Side-chain replacements in a minibinder for a PadR-family regulator

A tryptophan on a β-strand is the most distinctive residue of this site, which also offers tyrosines, charged helical residues and an arginine-bearing loop. The target is a PadR-family DNA-binding transcriptional regulator from Actinomycetota, and the binder has 80 residues.

Target sequence: MSETEALETHLQELRRGTVVLACLRMLAEPGYGYGLLEELQARGFDTDANTLYPLLRRLEKQGHLTSEWNTDEARPRKFYRTSAAGLRLAGALTTEFRALANAIDALPKD

Starting binder: GPLSDEEKRAKAKEYFKEVIKKYSGNDVFNNPEVKKKIKAALKELGPSALFAALREMMKENPYYTGATALIDRVAELADQ

Co-folded model of the target and the binder:
């Protein structure tokens, strides 16, 4: 494994779970899968369609997202919105993310 | 004679079952052969039949998690 590949592996491990939080926060306003994928990638989240589409279905099944079809017959899309439960989860995840960052900052330096 | 709406939907459904079986969500957006097949199906069967088939597949089997990706991709290609 090259040095670059090793770094990428560690970055993925560090970022695990952040895509869930990002989805819940961005979908406070309704969005559809591909539009969300493009926006997440533009913001630097390392995700793809193989990860994102199953994640959206899982969050919907868990009740953290709701969905509905738009009314555009020529371009029907499934739009997702973060539910009340999803907003509470996003809040809890945000709090834990900040607490972890603070804990890391408190570790010994040298 | 020409295919009924029901026959178009059924043909689209069979096509997408094959696509989901063979191809990943990343392939749906990035594989030129999948793009070519979707465009051909749009021309032959029309967008309404394709969307109806995909929505039915989502209701019948949650393991067709790629159906939402295909809906998004079909919508994107229908605009071209």

The structures here are computed, so every effect on binding is a prediction, not a measurement.

At the start, binder helix 2 meets target D48, A49 and N50, and helix 4 lies against target W69. Helix 5 runs past target Y53 and Y34 toward R75 and R77. Each variant is built from, and compared with, the best design so far, called the reference. All replacements are in the binder.

Does the N26→M variant hold on to the target more tightly? Prediction: seemingly not; its grip loosens sharply. Binder N26 hydrogen-bonds to target D48 and to the backbone of A49 and N50. Methionine lacks the polar group for this, which may be why no reliable complex emerges.

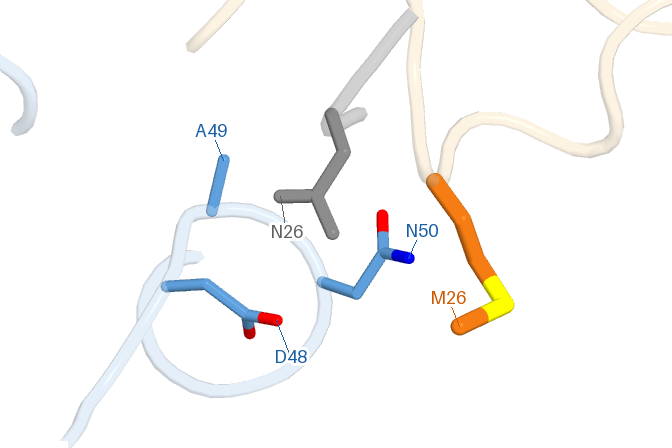
N26→M overlaid on the reference pose, with the old side chain gray, the new one orange and target D48, A49 and N50 blue. Each close-up shows one of several predicted models, with close polar atoms joined by dashes; the discussion ignores those that don't recur across predictions.

Is complex formation favoured or disfavoured by N26→Q? Prediction: strongly disfavoured. Glutamine keeps the amide, yet the binder's placement becomes uncertain. Its extra carbon probably carries the amide out of register with the target backbone.

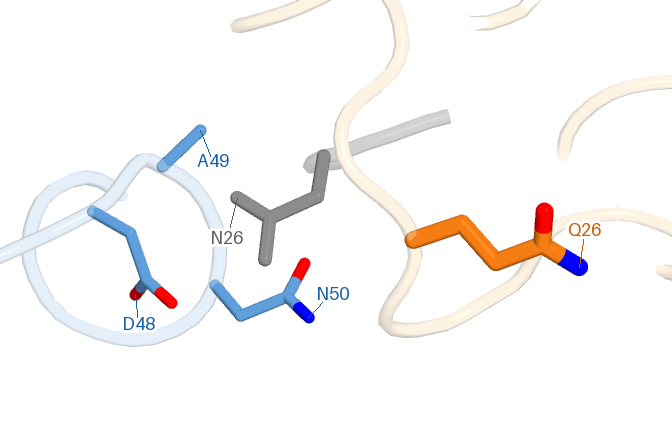
N26→Q overlaid on the reference pose beside target D48, A49 and N50.

Is the R55→Q variant a stronger or weaker binder than the reference? Prediction: much weaker. R55, on binder helix 4, rests against target W69, whereas the glutamine variant finds no dependable position. An aromatic ring plausibly suits a long cation better than a shorter, neutral amide.

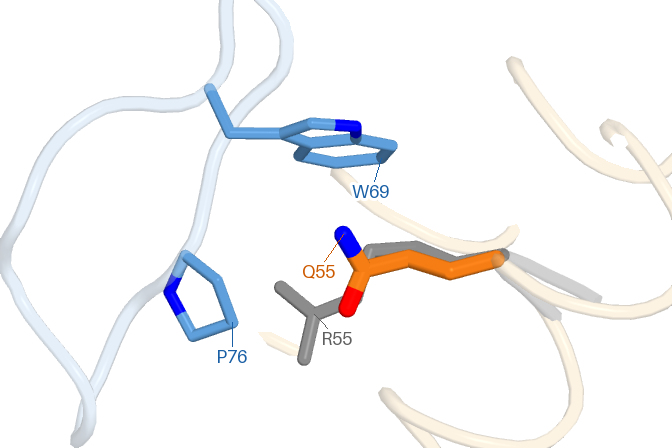
R55→Q overlaid on the reference pose beside target W69 and P76.

True or false: the N26→T variant would outperform the reference in binding. Prediction: false, it would fall far short. Threonine is small and polar, but its hydroxyl probably cannot reproduce all the amide's bonds around target D48 and A49. In this background, no convincing complex forms.

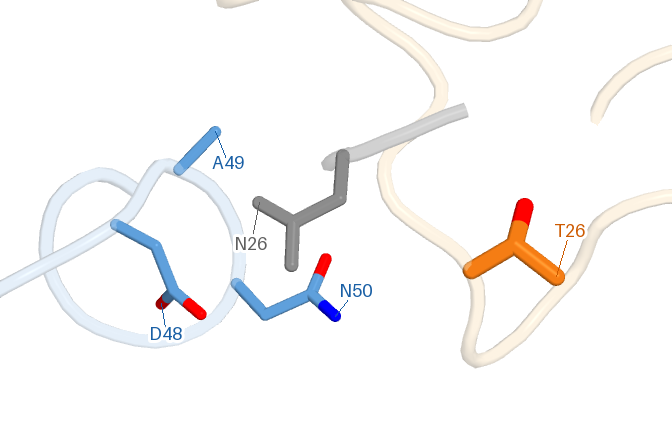
N26→T overlaid on the reference pose beside target D48, A49 and N50.

Does the variant with R55→E and E76→D hold on more tightly? Prediction: seemingly not; its grip is far looser. The charge facing target W69 is reversed, and the helix 5 acid that touches target Y34 is shortened. The resulting arrangement is uncertain, and the two effects cannot be separated.

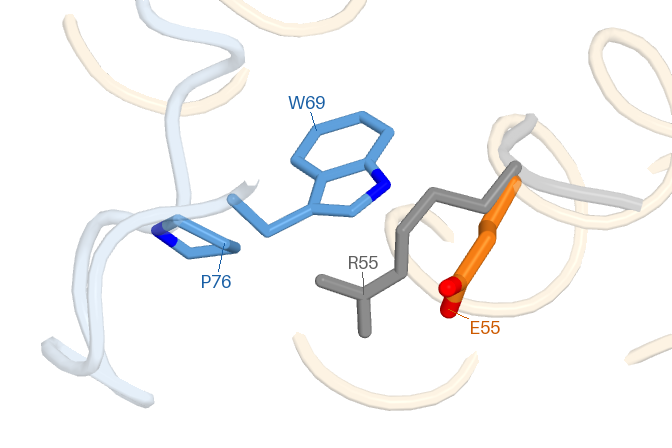
R55→E overlaid on the reference pose beside target W69 and P76.

Is complex formation favoured or disfavoured by A78→V? Prediction: favoured. Alanine at this helix 5 position makes no consistent contact, while valine reaches target R75. Its added methyl groups likely cover part of the arginine's hydrocarbon stem. This variant becomes the reference.

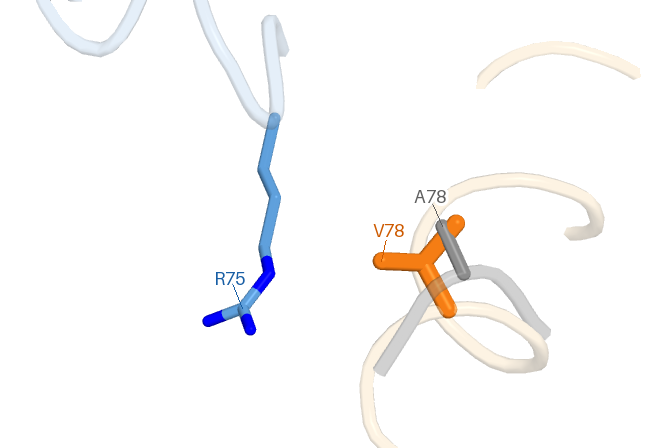
A78→V beside target R75.

Is the variant with N26→D and E76→D a stronger or weaker binder? Prediction: much weaker, with no trustworthy placement. Binder D26 would put a negative charge beside target D48, and shortening binder E76 could cost its hydrogen bond to target Y34. Either or both may be responsible.

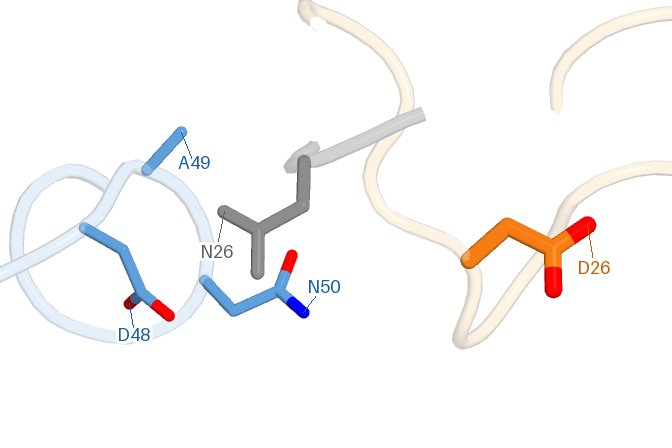
N26→D overlaid on the reference pose beside target D48, A49 and N50.

True or false: the variant with G25→I and N61→D would outperform the reference. Prediction: true, it would bind better. On helix 2, I25 keeps glycine's backbone hydrogen bond to target N50 and adds nonpolar contact with target A49 and Y53. On helix 5, D61 forms a salt bridge with target R57, where asparagine has no lasting partner.

Nearby, binder Y64 now leans on target R57 and hydrogen-bonds to target E60 and K78, while binder T65 leaves that arginine. Neither replacement can take sole credit, and both are carried forward.

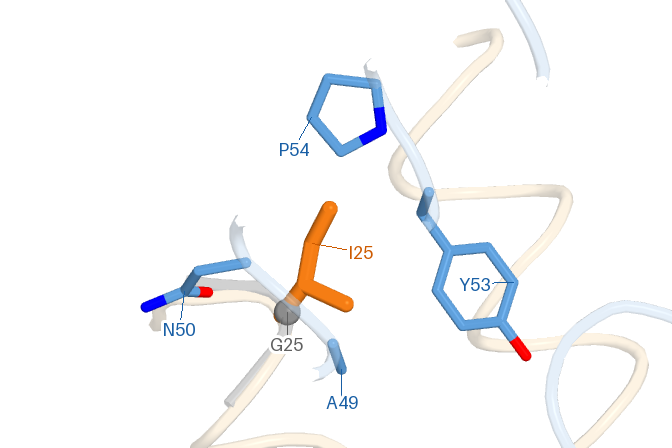
G25→I beside target A49, N50, Y53 and P54.

Does the R55→W variant hold on more tightly? Prediction: seemingly not; its grip loosens. In this reference, binder R55 both touches target W69 and pairs with target E73. Tryptophan keeps the ring contact but gives up the salt bridge, suggesting that charge matters here as well as bulk.

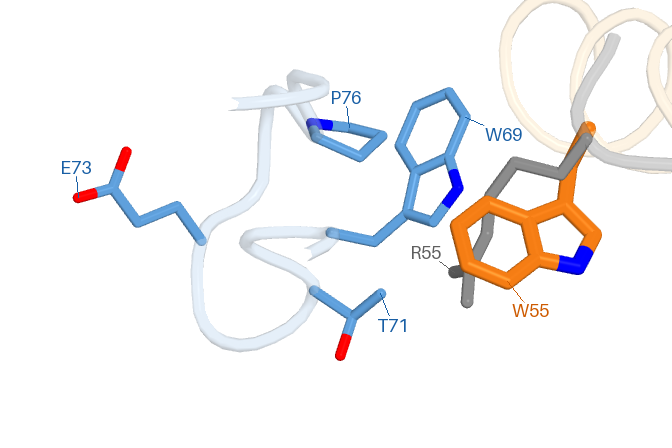
R55→W beside target W69, T71, E73 and P76.

Is complex formation favoured or disfavoured by A69→L? Prediction: heavily disfavoured. A69, on binder helix 5, sits against target Y53, and with leucine the complex is poorly defined. There is probably room for a methyl group and little more.

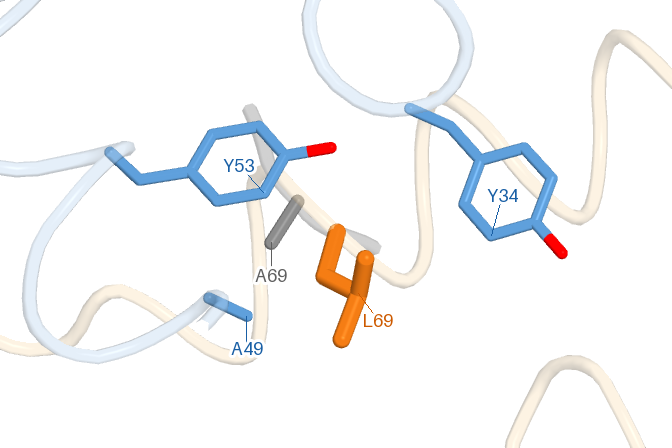
A69→L beside target Y34, A49 and Y53.

Is the variant with N26→I and F51→V a stronger or weaker binder? Prediction: far weaker. Isoleucine removes the amide that bonds around target D48, and valine removes a helix 4 ring lying on target A74, R75 and P76. No clear binding mode remains, and each replacement's share is unknown.

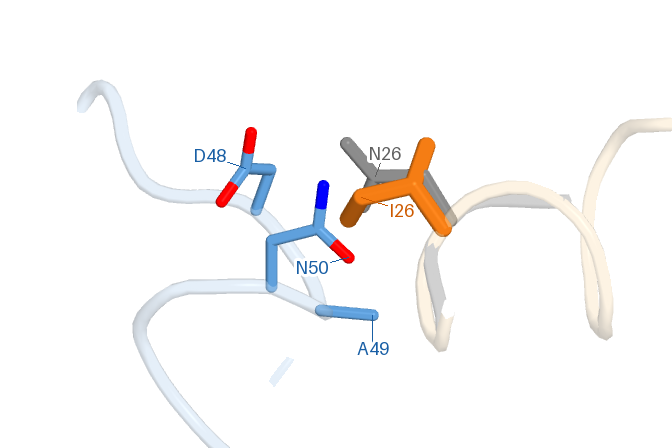
N26→I overlaid on the reference pose beside target D48, A49 and N50.

True or false: the variant with N26→I and R55→F would outperform the reference. Prediction: false, it would underperform badly. These nonpolar side chains can supply neither the hydrogen bond to target D48 nor the salt bridge to target E73. Both losses may contribute, but the modelled complex is too uncertain to tell.

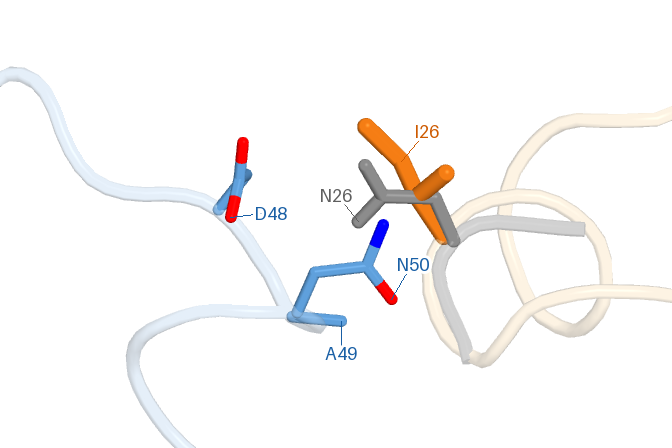
N26→I beside target D48, A49 and N50.

Does the I71→K variant hold on more tightly? Prediction: seemingly not; its grip slackens greatly. I71, on binder helix 5, gives target W69 a hydrophobic neighbour. Lysine leaves the binder without a settled position, perhaps because it buries a positive charge near target R77 and K78.

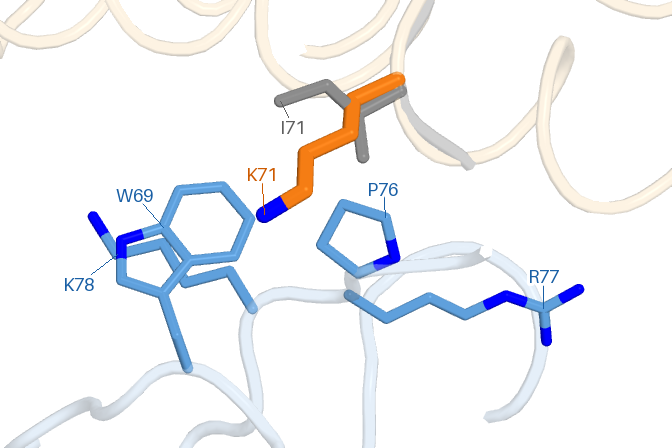
I71→K overlaid on the reference pose beside target W69, P76, R77 and K78.

Is complex formation favoured or disfavoured by E76→S? Prediction: neither; it is essentially unaffected. In this reference, binder E76 only grazes target Y34 and R77, and serine just brushes the latter. Binder Y64 gains some contact with target K78. Position 76 appears to contribute little, and the reference keeps its glutamate.

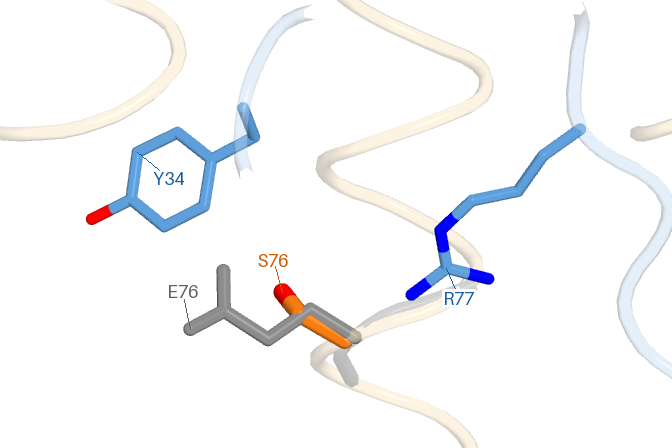
E76→S beside target Y34 and R77.

Is N26→T, made in the current reference, a stronger or weaker binder? Prediction: neither, about on par. Threonine loses the bonds to target D48 and A49 but hydrogen-bonds to both the side chain and backbone of target N50. The same replacement is very costly in the starting design, so the contacts added since may steady the binder enough to tolerate it. The reference retains N26.

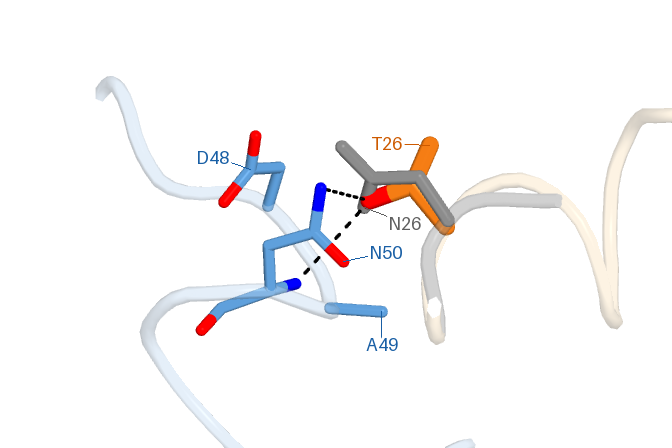
N26→T beside target D48, A49 and N50.

True or false: the I25→L variant would outperform the reference. Prediction: false, it would do far worse. Leucine maintains none of isoleucine's contacts with target A49, N50 and Y53, and distant binder A75 parts from target R77. Since the two side chains are isomers, shape seems to matter, possibly for the seating of the whole binder.

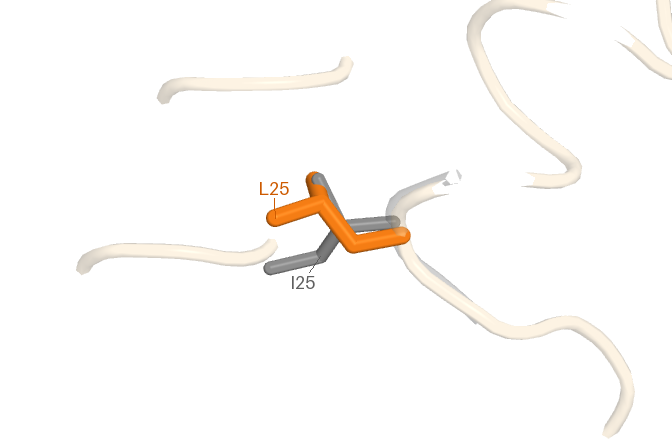
I25→L with the old binder overlaid on the new pose and no target residue near enough to draw.

Does the F29→L variant hold on more tightly? Prediction: seemingly not; its grip is much looser. F29, on binder helix 2, spans target Y34, A49 and Y53. Leucine still meets both tyrosines but misses the alanine, so the broad aromatic ring probably fills this space better.

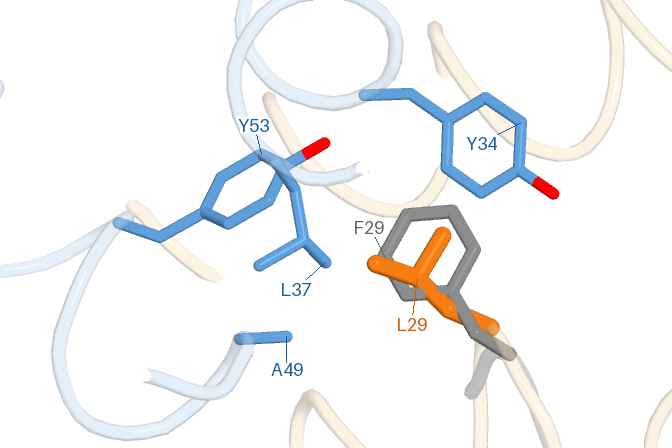
F29→L beside target Y34, L37, A49 and Y53.

Is complex formation favoured or disfavoured by T65→S? Prediction: favoured. Threonine on binder helix 5 touches target Y53 and P54, while serine touches only the tyrosine. Binder D61 meanwhile gains a salt bridge with target K61. Losing a methyl group may let the helix settle more comfortably, and the replacement is kept.

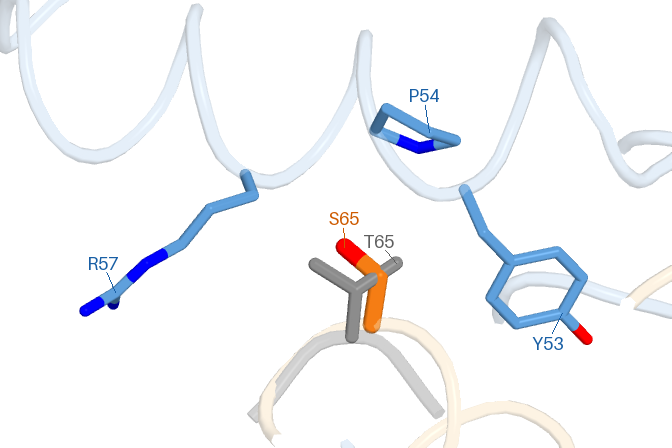
T65→S beside target Y53, P54 and R57.

This variant is the best overall. It carries G25→I, N61→D, T65→S and A78→V, has a confidently modelled interface, and is predicted to bind far better than the start.

Final binder: GPLSDEEKRAKAKEYFKEVIKKYSINDVFNNPEVKKKIKAALKELGPSALFAALREMMKEDPYYSGATALIDRVAELVDQ

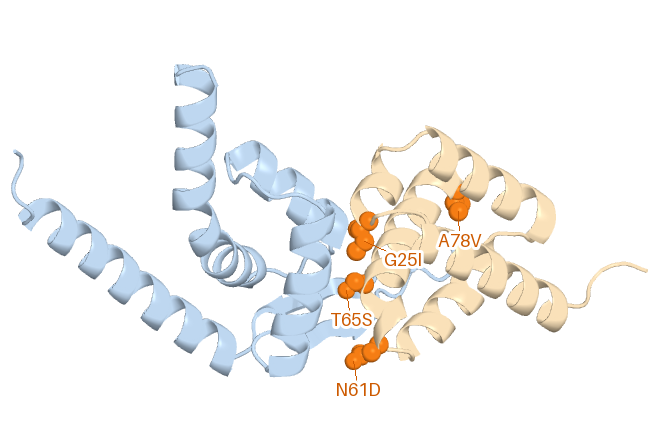
The final complex, with the target pale blue, the binder pale orange and side chains that differ from the start as orange spheres.

On binder helix 2, the predictions favour closely fitting hydrophobic shapes against target A49 and Y53: isoleucine at 25 and phenylalanine at 29. Binder position 26 calls for a short, neutral hydrogen-bonding residue, most dependably asparagine. Binder positions 65 and 69, facing target Y53, do best when small. Around target W69, the models prefer arginine at binder position 55 and a hydrophobic residue at 71.

The favoured design also answers the target's positive charges, with binder D61 at target R57 and K61, binder D72 at target R77 and binder D79 at target R75, though none of these acids is tested alone. Valine is preferred to alanine at binder position 78, although its contact does not persist in the final model, and position 76 tolerates serine. The predictions argue against leucine at binder positions 25, 29 or 69, long or nonpolar side chains at 26, lysine at 71, and loss of the positive charge at 55.